# Mutations at the interface of a minibinder and a DUF3783 domain

The target is a DUF3783 domain-containing protein from Lachnospiraceae.

Target sequence: MIKTNGEQVLLYGMKDLEKERRLKGILIRMGVRIKNVSFTQCGEKVGYLAGIKGFEPNVSMEEKEPVQEEMMILKGFSNMRLDLLLKEMKKNNARVDLKAIITENNQHWNLWELSEELRKEHEAMKQS

Starting binder sequence: EVEISKEEYEDLKEQVILILIFAEEDPGNIILQGVKADFERMKEEYKEKGIPEEELMRDFILDFYREILEANQ

All structures and binding effects here are model predictions, and experiments could show otherwise.

## The third helix and the target's N-terminus

The first candidate combines E67T and Q73N. Binder E67 lies against target M1 and I2 and forms a salt bridge with target K3, while binder Q73 only grazes target K53. Predicted affinity falls relative to the running best, here the starting design. The complex cannot be modeled reliably. Threonine is shorter than glutamate and uncharged, which may weaken the N-terminal contacts, but the two mutations cannot be separated.

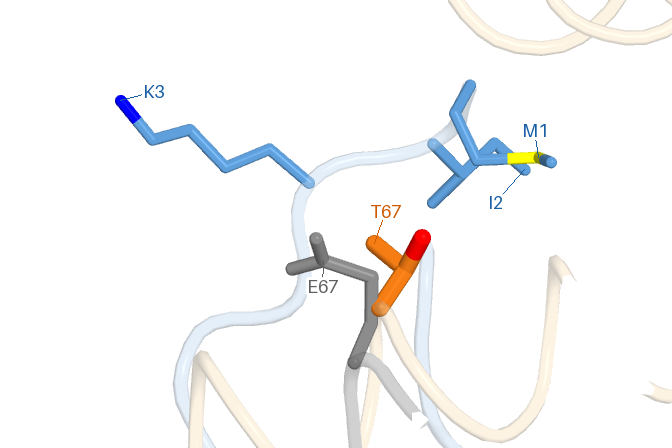
E67T beside target M1, I2 and K3, with the old side chain in gray, the new one in orange and target residues in blue. In every panel, a dashed line is a polar contact in that particular model; the description keeps to bonds found in a majority of the models.

## The surface around target I28 and R33

D26E comes with I68Y. Binder D26 sits in a loop, just within reach of target R29, and binder I68 rests on target R33. This variant should bind less tightly than the running best. Its placement is uncertain, so contacts cannot show which larger side chain is responsible.

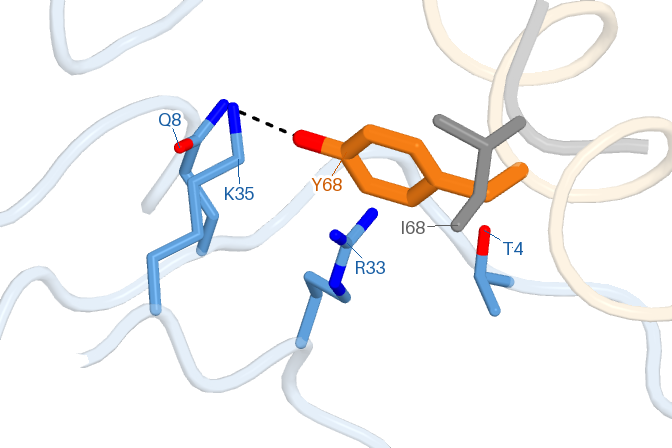
I68Y with target T4, Q8, R33 and K35.

L18F and L32H replace binder leucines in the first and second helices. Both touch target I28, and L32 also meets target R29. In the model, the pair appears to impair binding severely. No dependable arrangement emerges. A bulky ring and a more polar one may fit poorly where leucines covered a hydrophobic side chain.

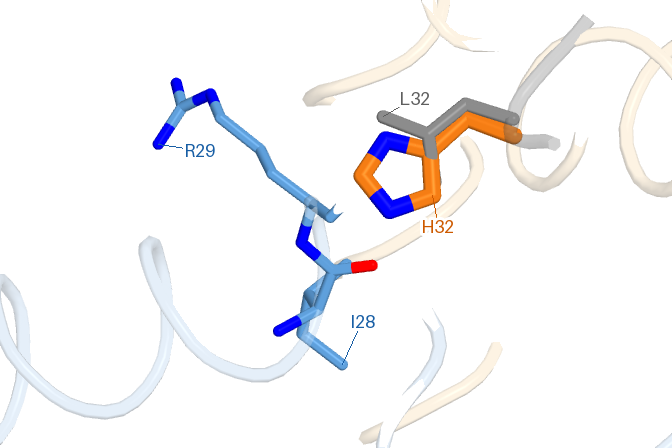
L32H with target I28 and R29, the variant laid onto the earlier design's pose.

I31Y is paired with E70K. Binder I31 lies over target G31, and binder E70 has no lasting target contact. Judged against the running best, the predicted hold is firmer, and both mutations are carried forward. Y31 still covers the glycine and K70 stays off the target, while binder V35 loses target I2. A flat ring may suit the backbone that glycine leaves exposed, although the change of charge could also contribute.

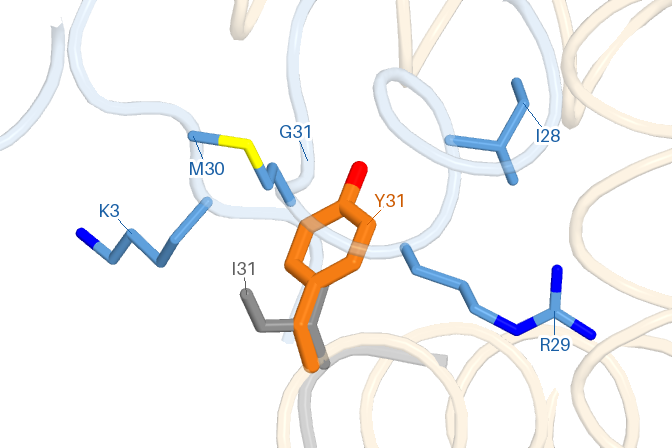
I31Y with target K3, I28, R29, M30 and G31.

Q15W alters a first-helix glutamine that touches target I28 and R33 and hydrogen-bonds to the backbone of target V32 and I34. In a word, the prediction is worse. W15 touches all these residues and target T4, but keeps only the hydrogen bond to V32. Binder I19 gains contact with target I28, while binder D11 loses its bond to the backbone of target N36. The extra bulk apparently does not repay the lost hydrogen bonds.

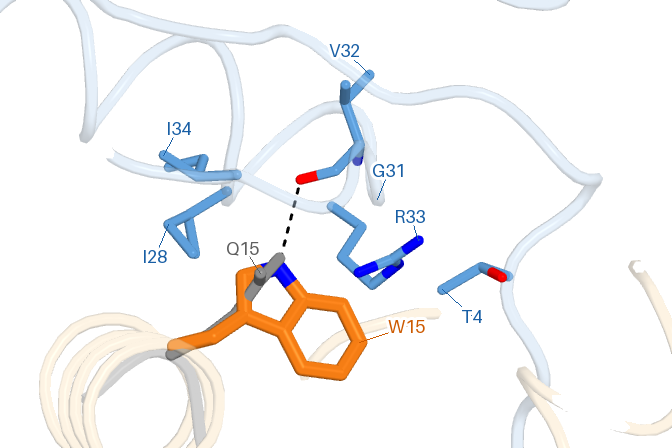
Q15W with target T4, I28, G31, V32, R33 and I34.

Y31P and I68Y change the binder residues resting on target G31 and R33, respectively. The computed result for binding is near parity with the running best, and neither is kept. P31 makes no lasting contact, whereas Y68 reaches target T4 as well as R33. Binder I19 gains target I28, and binder E8 loses a salt bridge to target K35. Gains and losses may cancel. Tyrosine at 68 seems tolerable here, which casts some suspicion on D26E in the earlier pairing.

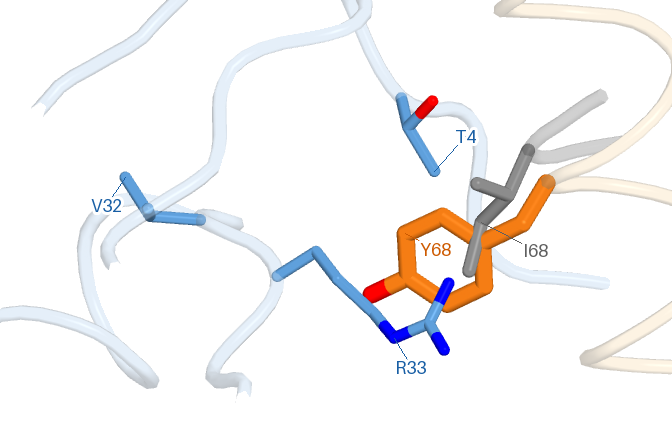
I68Y with target T4, V32 and R33.

E8L accompanies L32M. Binder E8 forms salt bridges with target R33 and K35, and binder L32 touches target I28. Predicted affinity falls sharply relative to the running best, and the binder's position is unresolved. Leucine cannot pair with those positive charges, a plausible cause, though the more flexible methionine may share the blame.

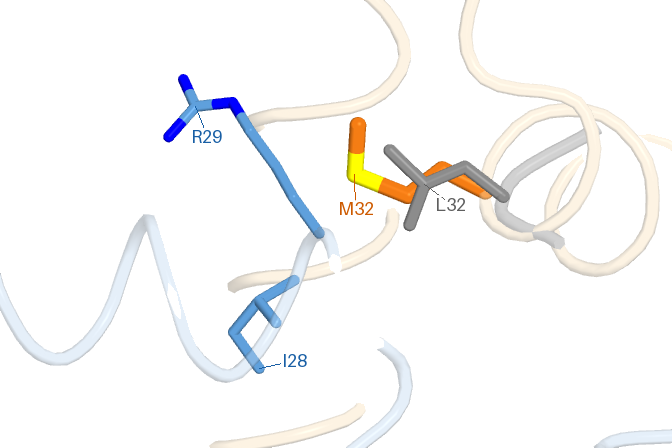
L32M with target I28 and R29.

Q15N shortens the binder glutamine that touches target I28 and R33 and bonds to the backbone of target V32 and I34. This variant should bind far more tightly than the running best, and it is carried forward. N15 contacts target I28 and I34 and keeps the backbone bond to I34, the one tryptophan lost. Binder I19 gains target I28, and binder L32 gains target R29. The smaller amide probably lets the helices settle closer while still satisfying the target strand's backbone.

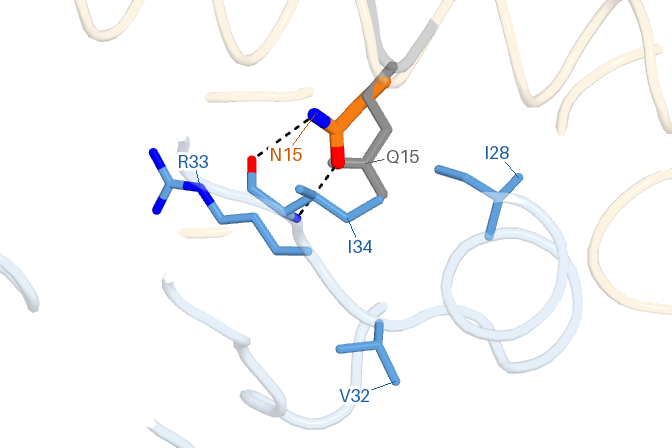
Q15N with target I28, V32, R33 and I34.

## Polar contacts and their neighbors

D11Q is combined with L32D. Binder D11 touches target K35 and hydrogen-bonds to both the side chain and backbone of target N36, while binder L32 covers target I28 and R29. The modeled pair appears to impair binding greatly. The binder adopts a different pose, with Q11 bonding to target N36 and D32 forming a salt bridge to target R29. That bridge seems a poor exchange for the lost hydrophobic cover and backbone bond.

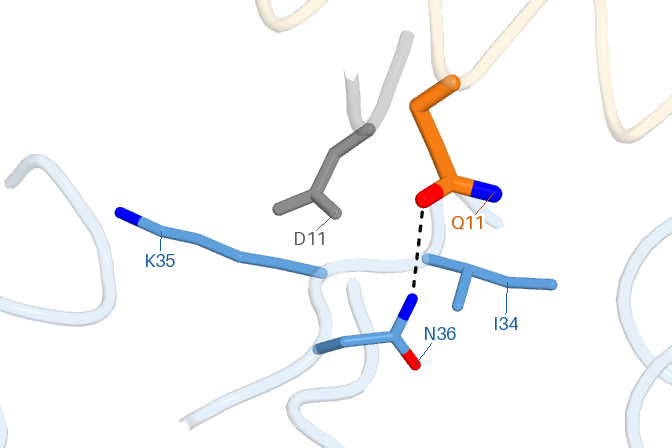
D11Q with target I34, K35 and N36.

E8Y and E67W replace binder glutamates, of which E8 pairs with target R33 and E67 touches target I2. Against the running best, the predicted hold is much looser. Y8 hydrogen-bonds to target R33 and leans on K35, while W67 meets target M1 and K3. Binder F60 and F64 both lose target I2. The tryptophan may displace the target's N-terminus, compounding the loss of the salt bridge.

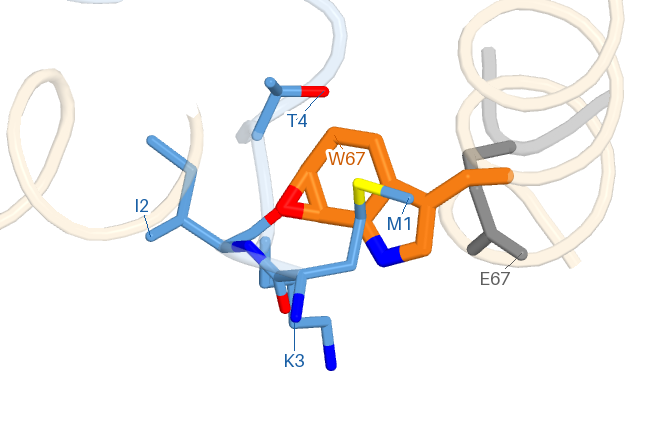
E67W with target M1, I2, K3 and T4.

D26H changes a binder loop aspartate that now forms a salt bridge with target R29. The prediction, in short, is much worse. H26 touches the arginine without pairing with its charge, and binder F22 and E25 lose their contacts with it too. As the sole mutation, it suggests that a short acid here holds the arginine in place for its neighbors.

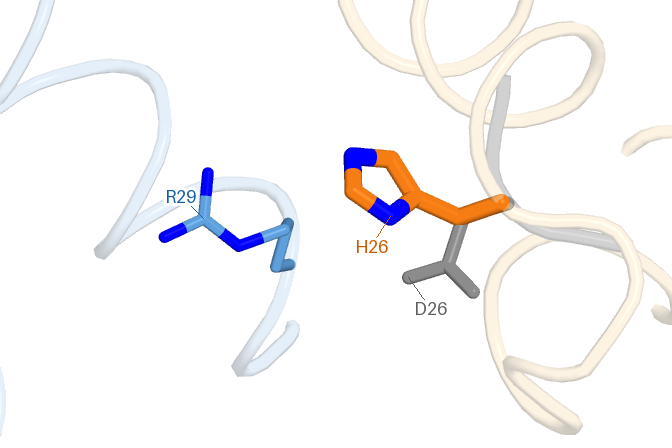
D26H with target R29.

F22Y comes with N72E. Binder F22 lies across target G25, I28 and R29, and binder N72 only brushes target G6. The computed result is a gain in binding over the running best, and both mutations are carried forward. Y22 keeps the same partners, while E72 rests on target G6 and forms a salt bridge with target R33. Binder D38 loses its backbone bond to target M1. The new charge pair is a plausible source of the gain, but neither mutation is isolated.

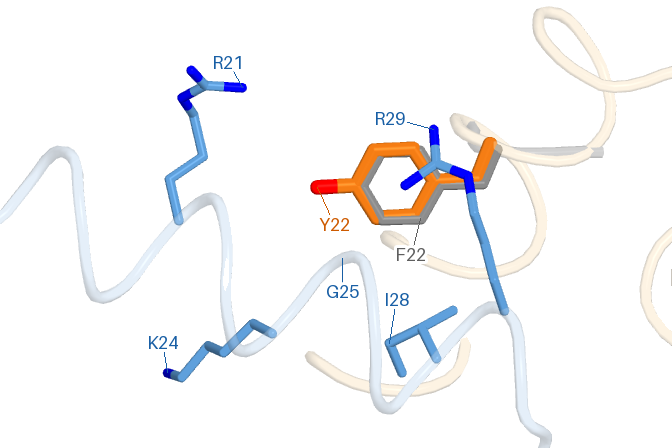
F22Y with target R21, K24, G25, I28 and R29.

D11E is paired with the reversion Y22F. Binder D11 touches target K35 and bonds to target N36, and binder Y22 covers target G25, I28 and R29. Predicted affinity falls relative to the running best. F22 retains those partners, but E11 keeps only the backbone bond to N36, along with the K35 contact. Binder E72 also leaves target G6. Glutamate may be too long for this site, though the missing hydroxyl could matter as well.

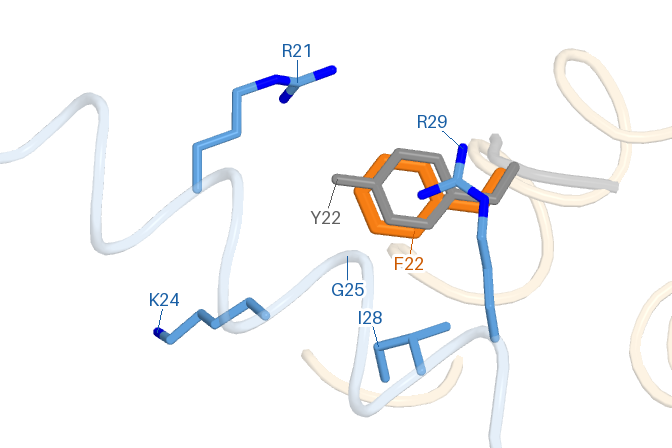
Y22F with target R21, K24, G25, I28 and R29.

E14D accompanies Y31H. Binder E14 forms a salt bridge with target K24 and a hydrogen bond with target N36, and binder Y31 covers target G31. This variant should bind far less tightly than the running best. Neither new residue keeps a lasting contact. Binder D38 regains the backbone of target M1, while binder E72 loses target G6. Aspartate has the same charge as glutamate but probably lacks the necessary reach.

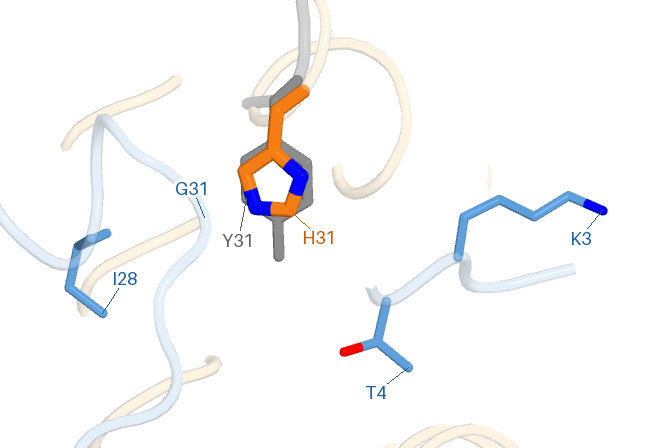
Y31H with target K3, T4, I28 and G31.

Y22E and E67K alter the binder ring over target G25, I28 and R29 and the glutamate against target M1 and I2. In the model, they appear to impair binding severely. The pose shifts, E22 has no stable partner, and K67 only skims target M1, I2 and R33. Binder D11 trades its bonds to target N36 for a salt bridge with target R21, binder L12 meets target I28, and binder E8 loses target R33. Removing the ring and adding positive charge near a basic surface could each unseat the binder.

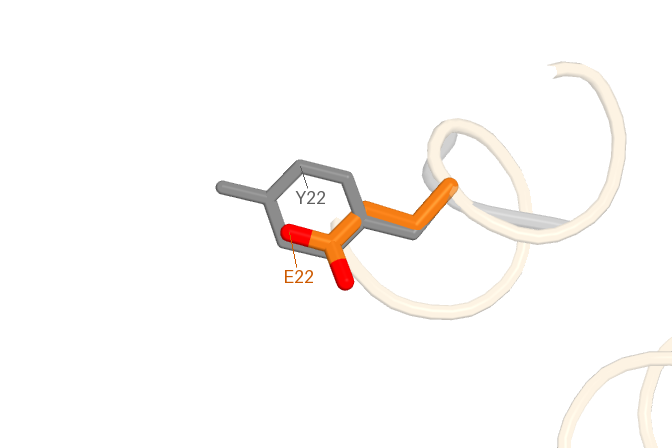
Y22E, with the old binder laid onto the new pose and no target residue near enough to draw.

D11L and D26W replace the binder aspartates that hydrogen-bond to target N36 and pair with target R29, respectively. Judged against the running best, the predicted hold is far looser. The model finds no trustworthy placement, plausibly because neither side chain can replace a carboxylate at these polar sites.

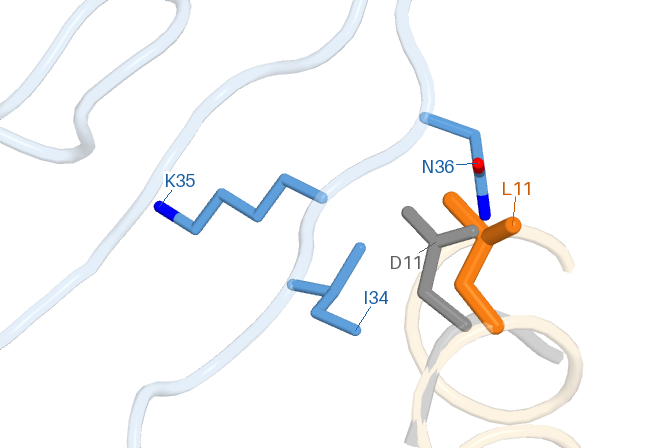
D11L with target I34, K35 and N36, the variant laid onto the earlier design's pose.

## The patches at target I28 and I2

L18A and F60L shrink the binder side chains touching target I28 and I2, respectively. In a word, the prediction is worse. Both keep their partners, while binder V16 and I19 gain target I2 and binder L12 gains target R33. However, binder D11 loses its bonds to target N36, and binder N15 leaves target I28. The smaller residues may let the first helix slip out of register.

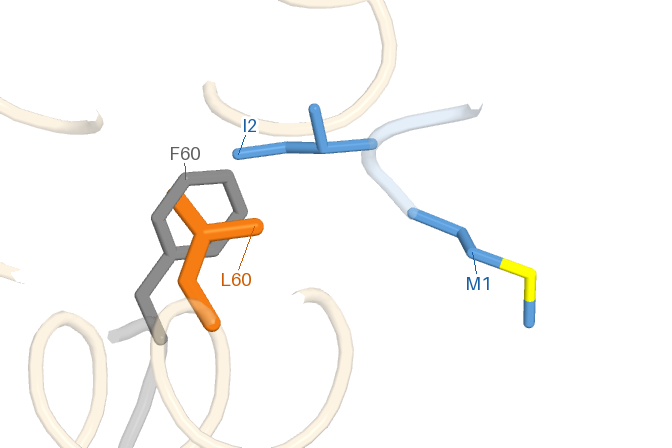
F60L with target M1 and I2.

E14M is combined with L32E. Binder E14 engages target K24 and N36, and binder L32 covers target I28 and R29. The computed result is a large loss of binding relative to the running best, with no reliable structure. The pair removes a charge from a polar site and adds one beside a hydrophobic residue, and either could be costly.

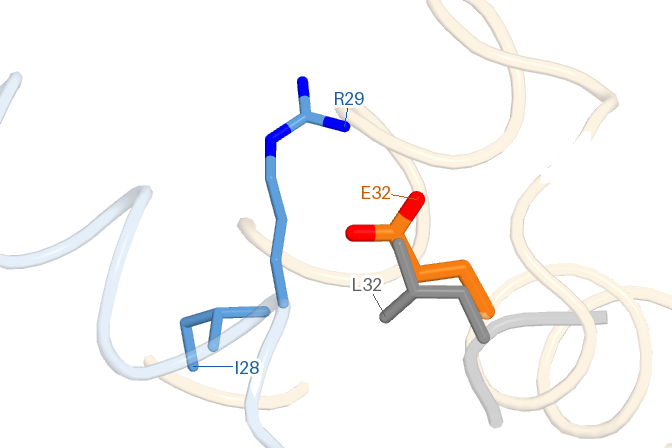
L32E with target I28 and R29.

D63E lengthens a third-helix binder residue that has no lasting target contact. Predicted affinity stays about level with the running best, and the mutation is not kept. E63 only just reaches target M1, probably too marginal a contact to matter.

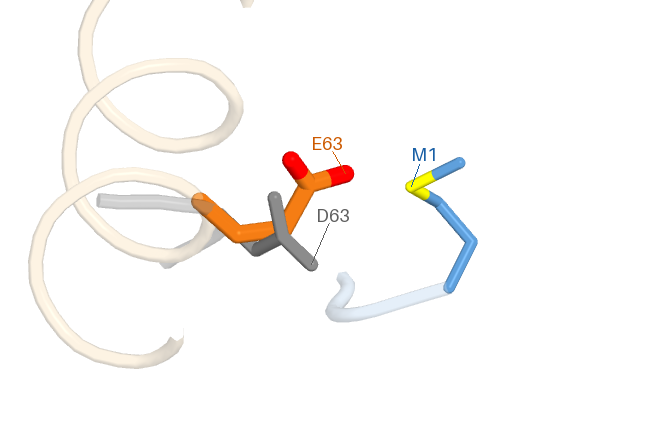
D63E with target M1.

## The assembled interface

The best design overall carries Q15N, F22Y, I31Y, E70K and N72E. It is predicted to bind far better than the start, and its interface is modeled with confidence.

Final binder sequence: EVEISKEEYEDLKENVILILIYAEEDPGNIYLQGVKADFERMKEEYKEKGIPEEELMRDFILDFYREILKAEQ

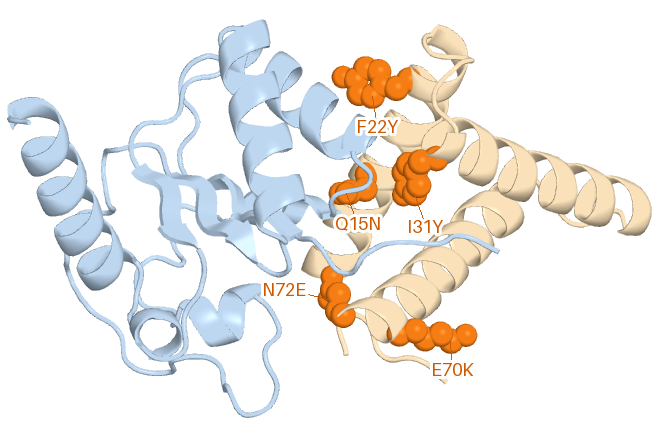
The whole final complex, with the target in pale blue, the binder in pale orange and side chains that differ from the start as orange spheres.

The predictions favor hydrophobic cover for target I28, supplied by binder L18, I19, L32 and an aromatic ring at 22. Beside it, binder position 15 does best with a small amide that bonds to the backbone of target I34. Binder Y31 covers target G31, while binder F60, F64 and E67 gather around target I2.

Around this core, the predictions favor acids of suitable length: binder E8 and E72 for target R33, D11 for target N36, E14 for target K24, and E25 and D26 for target R29. Only positions 15 and 26 among these interface sites are tested by single mutations, so the other preferences are less certain. The predictions argue against removing or resizing the acids at 8, 11, 14 and 26, placing polar residues at 32, and using tryptophan at 15 or tryptophan or lysine at 67.